# Side-chain swaps in a nanobody against a YceI family protein

A lysine sits among leucines and valines on the surface of a YceI family protein from an unclassified Endozoicomonas, offering both a charged tip and a greasy stem.

Target sequence: MRFQPAPINSKGKKMKKILLFLLVLTACGLSNAAQYELNRDISRVSFATVKLEYVIEPASISSLTGSINETGLLTLDIPISGIDTGIGIRNERLNKLFFQSDLFPSAKVSAQISKSLLALGTVVKQLTVPAKVTLYGQTQELEFPVNVVKCGDLLSVASTEPVIIRASQFGVPAKNLTELAKTVGQIPISETVPVNFSLVFSK

Starting nanobody: QLQLVESGGGLVQAGGSMRLSCAASGSISNYIMGWHRQAPGKQRELVAAIYLGDSGADDSVKGRFTISRDNTKNTVYLQMNSLKVEDTAVYYCARDSNSPSPEYVYWGQGTQVTVSS

A model of the two together, with the target as the first chain:
């Protein structure tokens, strides 16, 4: 049984709600100040599915979030529910059958960005960034060739070439691909996809 | 393998000035170069960085320390003014390796700076 708020006079309830609201806002603003926040309106992950061995169909995820904190730790949260193949039933099947997003709702990325890079006002470099990627509950270290452009309060990180992701690297069972294929007449579907990204962070 | 050799450290009175040098055995011109320091019992921290025509410094030393370089001599400098006792540390020169990861940074052996009151 949910406890109803104690029978407090109306002034007591208003004061408690206002105090709780102010404490939450203060704690959120003070305890989690990231140095950079991902601009989710213009950041996206792009990939392509491959079926029938040669039919390549572009897809993307554009609802990701992320930040770079004061120590230079970059983190991304990439919701599997954000997959957009342009075809709603395909999005649903990828979520439910292949990625099992009820169990593993997001891919996560973490990488360390050097404090030297963050201290500079202007950076234009091509780098290879090692990152930990968690997908389907398993973590792999991958390397990402990127262009980094930093100007004032803006930091852009974009892939210079696709990174090839094989789902079995992350423990996605072969049966998940089989179940997905059954929905489309048992056509061959690749577990291996090219992944690119364009990320924009701002202070 | 790239070698970085720091020099110019020593003992200085508070309020004084000192200039550190870092000689590199190879090119520095297209790399992020930096000075870091480690005080006893503390973690190594960034002091200043320079890349092409731009530089930045940690807030604790802004206005007092200036990083510069001479690409023809493959040398990086740190001019330290208005020194404080808190600036006492081993100072290390560093060059990146085209990765933001710290494990891909080349380090010198360090030079001791001691600021006496």
């Amino acid at each position: 049984m949910r406890f109803q708020p104690a029978p407090i006079n109306s002034k007591g309830k208003k004061m408690k709600k206002i105090l709780l609201f102010l404490l939450v806002l203060t704690a959120c603003g003070l305890s989690n100040a990231a140095q950079y926040e991902l601009n989710r309106d213009i950041s996206r992950v792009s990939f392509a599915t491959v079926k029938l061995e040669y039919v390549i169909e572009p897809a993307s995820i554009s609802s990701l979030t992320g930040s770079i904190n004061e120590t230079g730790l970059l983190t991304l949260d990439i919701p599997i529910s954000g997959i957009d193949t342009g075809i709603g039933i395909r999005n649903e099947r990828l979520n439910k059958l292949f990625f099992q997003s009820d169990l593993f709702p997001s891919a996560k990325v973490s990488a360390q960005i050097s404090k030297s890079l963050l201290a500079l006002g202007t950076v234009v470099k091509q780098l290879t960034v090692p990152a930990k990627v968690t997908l389907y509950g398993q973590t792999q270290e991958l390397e990402f060739p990127v262009n980094v452009v930093k100007c004032g309060d803006l930091l852009s990180v974009a892939s210079t070439e696709p990174v090839i992701i094989r789902a079995s690297q992350f423990g996605v069972p072969a049966k998940n691909l089989t179940e997905l294929a059954k929905t489309v007449g048992q056509i061959p579907i690749s577990e291996t996809v090219p992944v690119n990204f364009s990320l924009v962070f701002s202070k | 393998q790239l070698q970085l050799v720091e020099s110019g450290g020593g003992l200085v009175q508070a309020g004084g000035s000192m200039r550190l040098s870092c000689a590199a055995s190879g090119s520095i011109s297209n790399y992020i170069m930096g000075w870091h320091r480690q005080a006893p019992g503390k973690q190594r921290e960034l002091v200043a960085a320079i890349y092409l025509g731009d530089s930045g410094a940690d807030d604790s030393v802004k206005g007092r320390f200036t990083i510069s370089r001479d690409n023809t001599k493959n040398t990086v400098y740190l001019q330290m003014n208005s020194l404080k006792v808190e600036d006492t540390a081993v100072y290390y020169c560093a060059r990146d390796s085209n990765s933001p990861s710290p494990e891909y940074v080349y380090w010198g052996q360090g030079t001791q700076v001691t600021v006496s009151s």

Every structure and outcome here is computed, and none has been tested in the laboratory. Each variant is compared with the parent, the best design so far. Swaps are always in the nanobody, and numbering is sequential along each chain, not by an antibody scheme.

## Tyrosine 51 to phenylalanine, aspartate 54 to lysine

Problem: In CDR2, Tyr51 lies against target Leu120, Val123, Val124 and Lys125 and hydrogen-bonds to the Val124 backbone. Asp54 bonds to the backbone of target Gly121 and Thr122. How does swapping both fare?

Solution: The calculation disfavors it. Phe51 keeps most of the packing and Lys54 touches target Thr122, but those hydrogen bonds vanish, a likely cause. Binder Asp96 also loses its salt bridge to target Lys125.

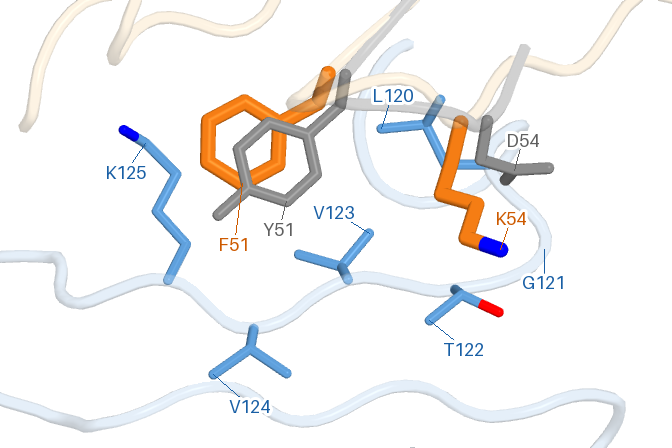
Phe51 and Lys54 beside target Leu120 through Lys125, with old side chains gray, new ones orange and target residues blue. In every panel, a dashed line is a polar contact in that particular model; the discussion ignores those that don't recur across predictions.

## Serine 55 to isoleucine, glycine 56 to threonine

Problem: Ser55 and Gly56 graze target Leu120, and Gly56 also Ala119. What do branched side chains do here?

Solution: This variant is disfavored. Thr56 meets both target residues and bonds to the Ala119 backbone, but binder Tyr51 stops packing against target Val124. The added bulk may shift CDR2.

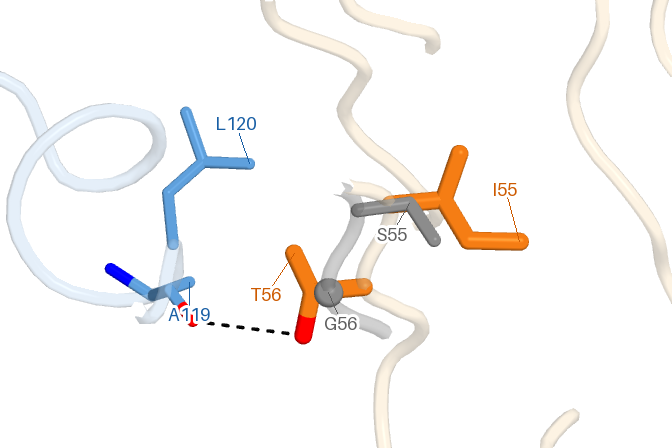
Ile55 and Thr56 near target Ala119 and Leu120.

## Asparagine 98 to aspartate, serine 99 to isoleucine

Problem: In CDR3, Asn98 hydrogen-bonds to target Lys125 and pairs backbones with Thr128, whose backbone also bonds to binder Ser99. What follows when both change?

Solution: The calculation favors the pair, which becomes the parent. Asp98 keeps only the backbone pairing, and binder Asp96 trades its salt bridge for a bond to target Ser114. Ile99 rests on target Pro130, perhaps offsetting the lost polar contacts.

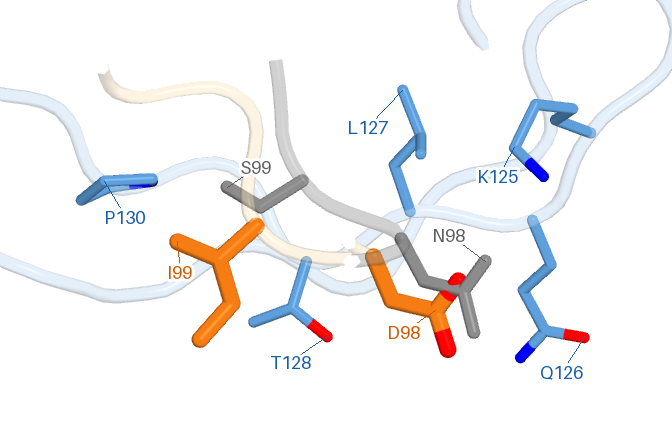
Asp98 and Ile99 near target Lys125, Thr128 and Pro130.

## Tyrosine 51 to asparagine, proline 100 to histidine

Problem: Tyr51 covers target Leu120, Val123 and Lys125, while Pro100 touches target Val129. What if the first shrinks and the second grows?

Solution: The result is strongly disfavored. His100 makes broad new contacts, including target Ile113, Leu117 and Leu127, but Asn51 retains only target Leu120. Losing the aromatic ring, crowding CDR3, or both could be responsible.

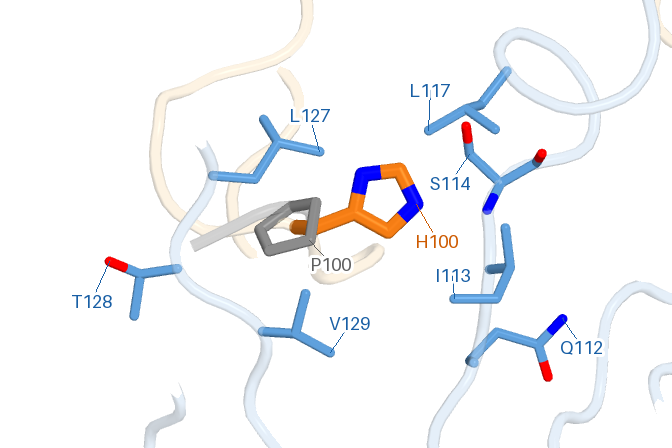
His100 among target Ile113, Ser114, Leu117, Leu127 and Val129.

## Tyrosine 51 to proline, serine 55 to glycine

Problem: Tyr51 spans that same patch and bonds to target Val124, while Ser55 skims target Leu120. How do proline and glycine compare?

Solution: They are strongly disfavored, and no reliable binding arrangement is predicted. Proline removes the aromatic ring and hydroxyl, and either swap could reshape the loop.

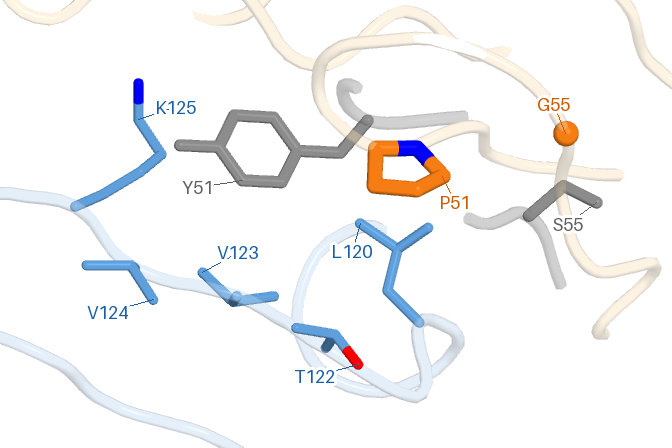
Pro51 and Gly55, laid onto the parent's pose, near target Leu120 and Val124.

## Alanine 49 to asparagine, glycine 56 to isoleucine

Problem: Ala49 sits against target Ser116 and Leu120, and Gly56 brushes target Ala119 and Leu120. What happens when both grow?

Solution: The calculation strongly disfavors this variant and cannot place it with confidence. A larger polar group may fit poorly at position 49, though Ile56 could also contribute.

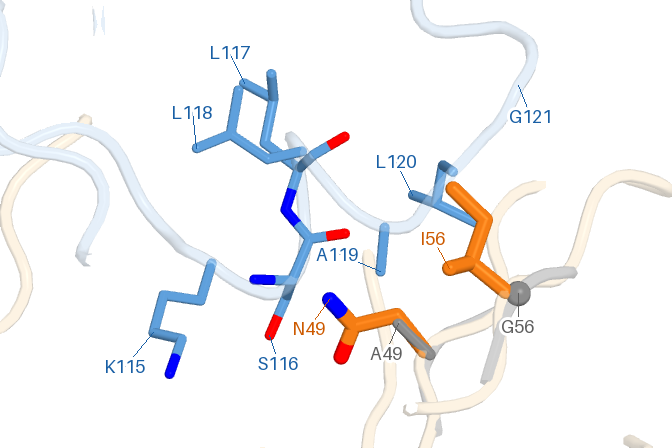
Asn49 and Ile56, laid onto the parent's pose, beside target Lys115 through Gly121.

## Aspartate 54 to methionine, aspartate 96 to asparagine

Problem: Asp54 bonds to the target backbone at Gly121 and Thr122, and Asp96 to target Ser114. What does removing both charges do?

Solution: It is strongly disfavored, leaving the complex uncertain. Methionine is a poor substitute for a carboxylate accepting hydrogen bonds, which may explain part of the drop.

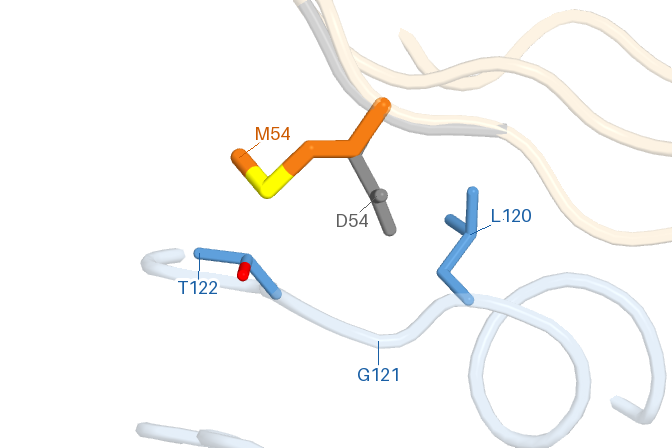
Met54, laid onto the parent's pose, near target Leu120, Gly121 and Thr122.

## Isoleucine 32 to aspartate, aspartate 98 to tryptophan

Problem: Ile32 of CDR1 nestles among target Ser116, Leu117, Leu120 and Lys125. Asp98 pairs backbones with target Thr128. How does this variant rank?

Solution: It is strongly disfavored, with no dependable pose. Burying a charge against leucines is probably costly, although the bulky Trp98 may share the blame.

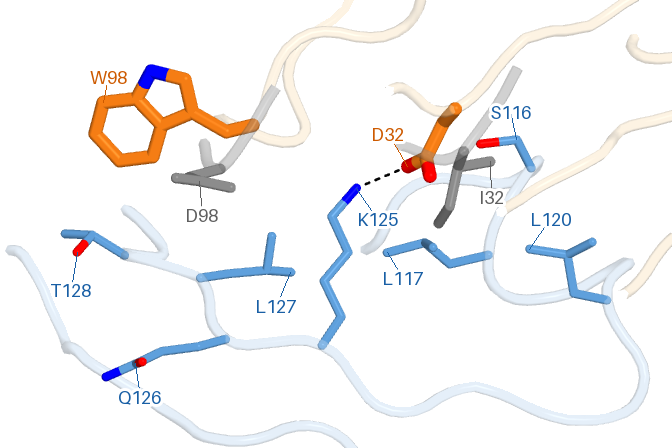
Asp32 and Trp98 with target Leu117, Leu120, Lys125 and Thr128.

## Aspartate 98 to asparagine, proline 100 to alanine

Problem: Asp98 holds target Thr128 through its backbone, and Pro100 leans on target Val129. What do an amide and a methyl group bring?

Solution: The calculation favors them, and both carry forward. Binder Asn98 and Asp96 regain their hydrogen bond and salt bridge to target Lys125. Ala100 pairs backbones with target Ser114 and Thr128, plausibly helped by the backbone NH that proline lacks.

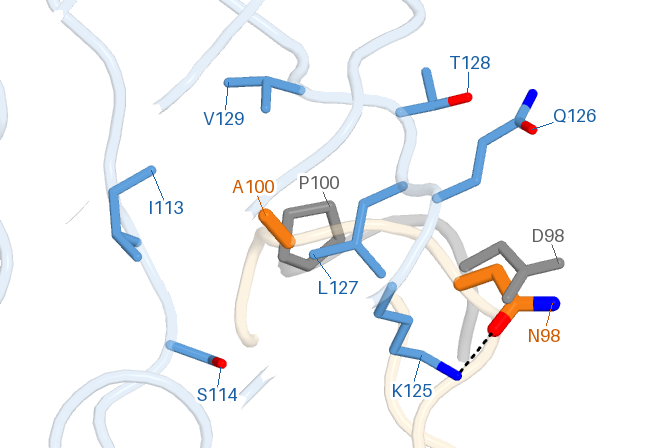
Asn98 and Ala100 near target Ser114, Lys125 and Thr128.

## Alanine 49 to valine, aspartate 54 to isoleucine

Problem: Ala49 touches target Ser116 and Leu120, and Asp54 bonds to target Gly121 and Thr122. How do greasier replacements fare?

Solution: They are strongly disfavored. Val49 adds contact with target Ala119, but binder Leu46 leaves target Ser116, and Ile54 meets target Thr122 without hydrogen bonds. Crowding and lost polar contacts are both plausible causes.

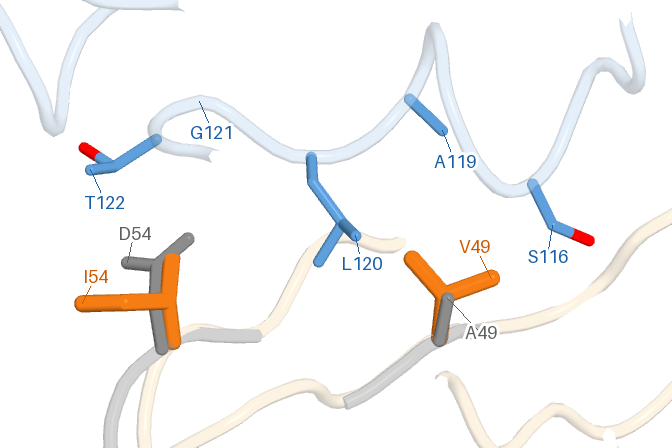
Val49 and Ile54 near target Ser116, Leu120, Gly121 and Thr122.

## Isoleucine 50 to tryptophan, isoleucine 99 to serine

Problem: Ile50 scarcely reaches target Leu120, while Ile99 lies on target Pro130. What comes of replacing both?

Solution: This variant is favored and becomes the parent. Ser99 again bonds to the backbone of target Thr128, while binder Ala100 and Pro102 gain contact with target Val129 and Ile113, respectively. CDR3 may now sit more snugly. Trp50 hardly meets the target, so its contacts explain little.

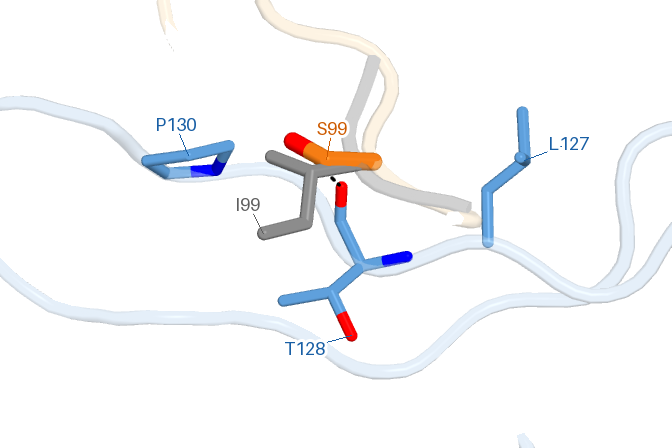
Ser99 beside target Leu127, Thr128 and Pro130.

## Tyrosine 31 to lysine, glycine 56 to aspartate

Problem: Tyr31 grazes target Lys125, and Gly56 skims target Ala119 and Leu120. What do charges do at these edges?

Solution: The calculation disfavors them. Asp56 touches target Ala119, while Lys31 brings a positive charge close to target Lys125, making repulsion a likely contributor.

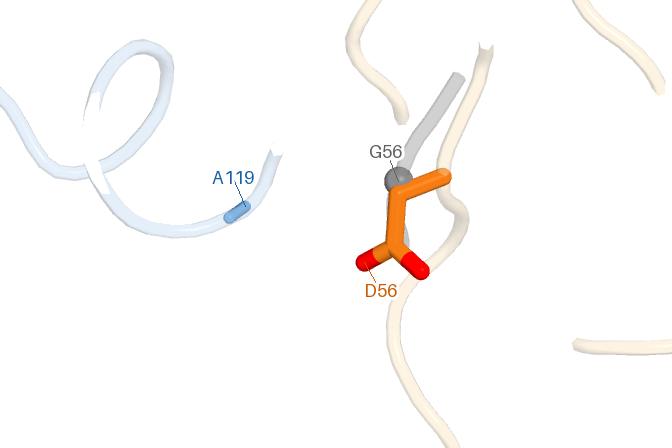
Asp56 next to target Ala119.

## Glycine 56 to glutamate, alanine 100 to serine

Problem: Gly56 lies near target Ala119, and Ala100 contacts target Ser114, Thr128 and Val129. How do these polar swaps compare?

Solution: The calculation is about indifferent, so the parent stays. Glu56 touches target Ala119, and binder Ser99 loses its hydrogen bond. Ser100 preserves alanine's contacts, probably because it is also small.

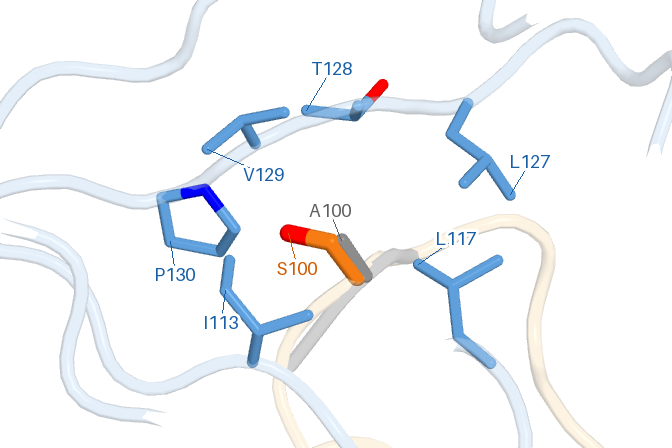
Ser100 among target Ile113, Leu127, Thr128 and Val129.

## Tyrosine 51 to phenylalanine, serine 99 to aspartate

Problem: Tyr51 and Ser99 bond to the target backbone at Val124 and Thr128, respectively. What happens without their hydroxyls?

Solution: The variant is strongly disfavored. Phe51 loses target Val124, Asp99 finds no lasting contact, and binder Ala100 leaves target Val129. The missing hydrogen bonds probably matter, though their shares cannot be separated.

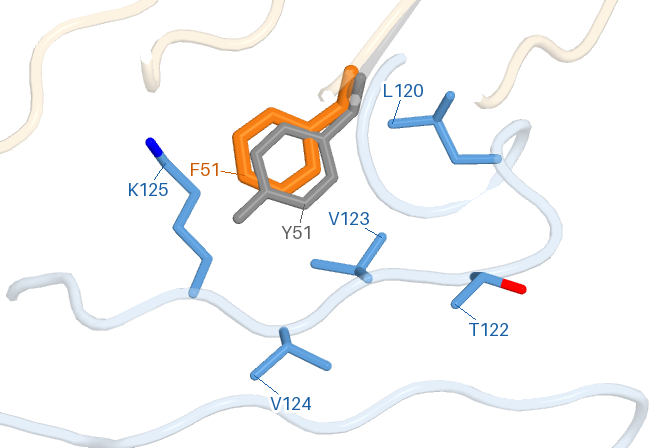
Phe51 beside target Leu120, Val123, Val124 and Lys125.

## Asparagine 30 to aspartate, alanine 100 to tyrosine

Problem: The backbone of Asn30 bonds to target Lys125, and that of Ala100 to target Ser114 and Thr128. Do their side chains matter?

Solution: The calculation strongly disfavors these swaps. Asp30 loses its bond, and Tyr100 moves onto target Thr128 and Pro130 and bonds to target Glu143. Binder Ser99 and Ser101 now pair with target Thr128, suggesting that the large ring pushes CDR3 out of register.

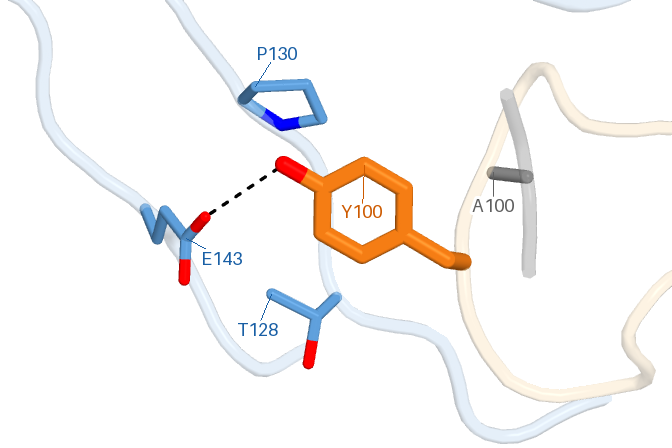
Tyr100 near target Thr128, Pro130 and Glu143, with the parent laid onto the new pose.

## Aspartate 54 to serine, proline 102 to glycine

Problem: Asp54 bonds to target Gly121 and Thr122, while Pro102 rests against target Gln112, Ile113 and Ser114. What does trimming both do?

Solution: It is strongly disfavored. Ser54 keeps the hydrogen bonds, but Gly102 only brushes target Ser114, and binder Ile32 loses target Ser116 and Leu117. Proline's packing and stiffness may be missed, as may aspartate's charge.

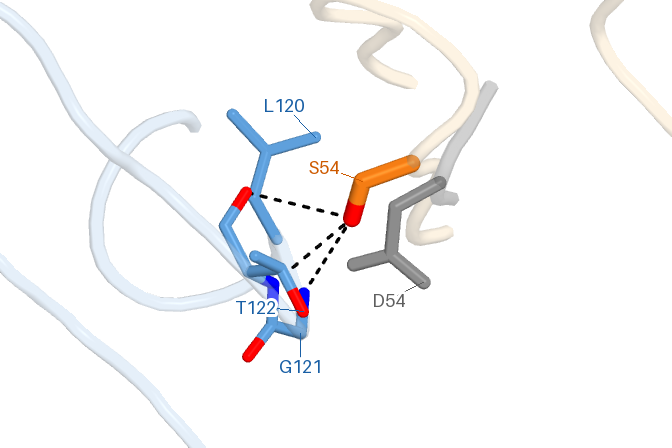
Ser54 beside target Leu120, Gly121 and Thr122.

## What the target wants

The best design is the parent that introduced Trp50, and the calculation strongly favors it over the start, with a confidently predicted interface. Positions 98 and 99 have reverted, so its net swaps are isoleucine 50 to tryptophan and proline 100 to alanine.

Final nanobody: QLQLVESGGGLVQAGGSMRLSCAASGSISNYIMGWHRQAPGKQRELVAAWYLGDSGADDSVKGRFTISRDNTKNTVYLQMNSLKVEDTAVYYCARDSNSASPEYVYWGQGTQVTVSS

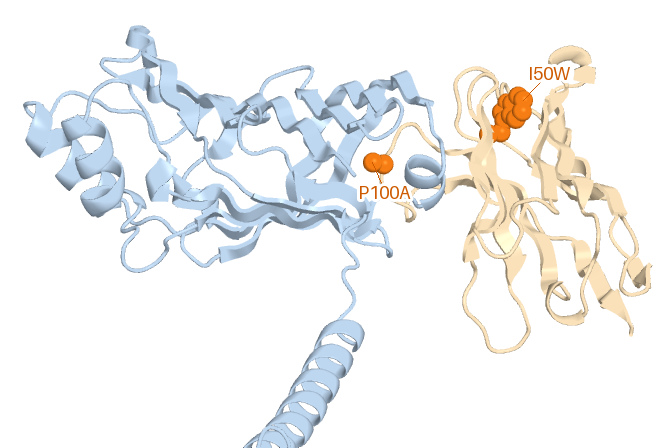
The final complex, with the target pale blue, the nanobody pale orange, and Trp50 and Ala100 as orange spheres.

The predictions favor hydrophobic Ile32 and aromatic Tyr51 around target Leu120 and Lys125, with the tyrosine hydroxyl reaching the target backbone. That lysine is met by binder Asp96, Asn98 and the Asn30 backbone, while Asp54 holds the target's Gly121 and Thr122. In CDR3, they favor Ser99 for hydrogen bonding, alanine or serine at 100 for backbone pairing, and Pro102 for packing. Binder position 49 appears to suit a small side chain, while the role of Trp50 remains unexplained.

Because swaps come in pairs, these preferences are inferences. The predictions argue against charge at binder position 32, positive charge near target Lys125, bulky aromatic rings at binder position 100, and giving up the hydrogen bonds of Tyr51 or Asp54.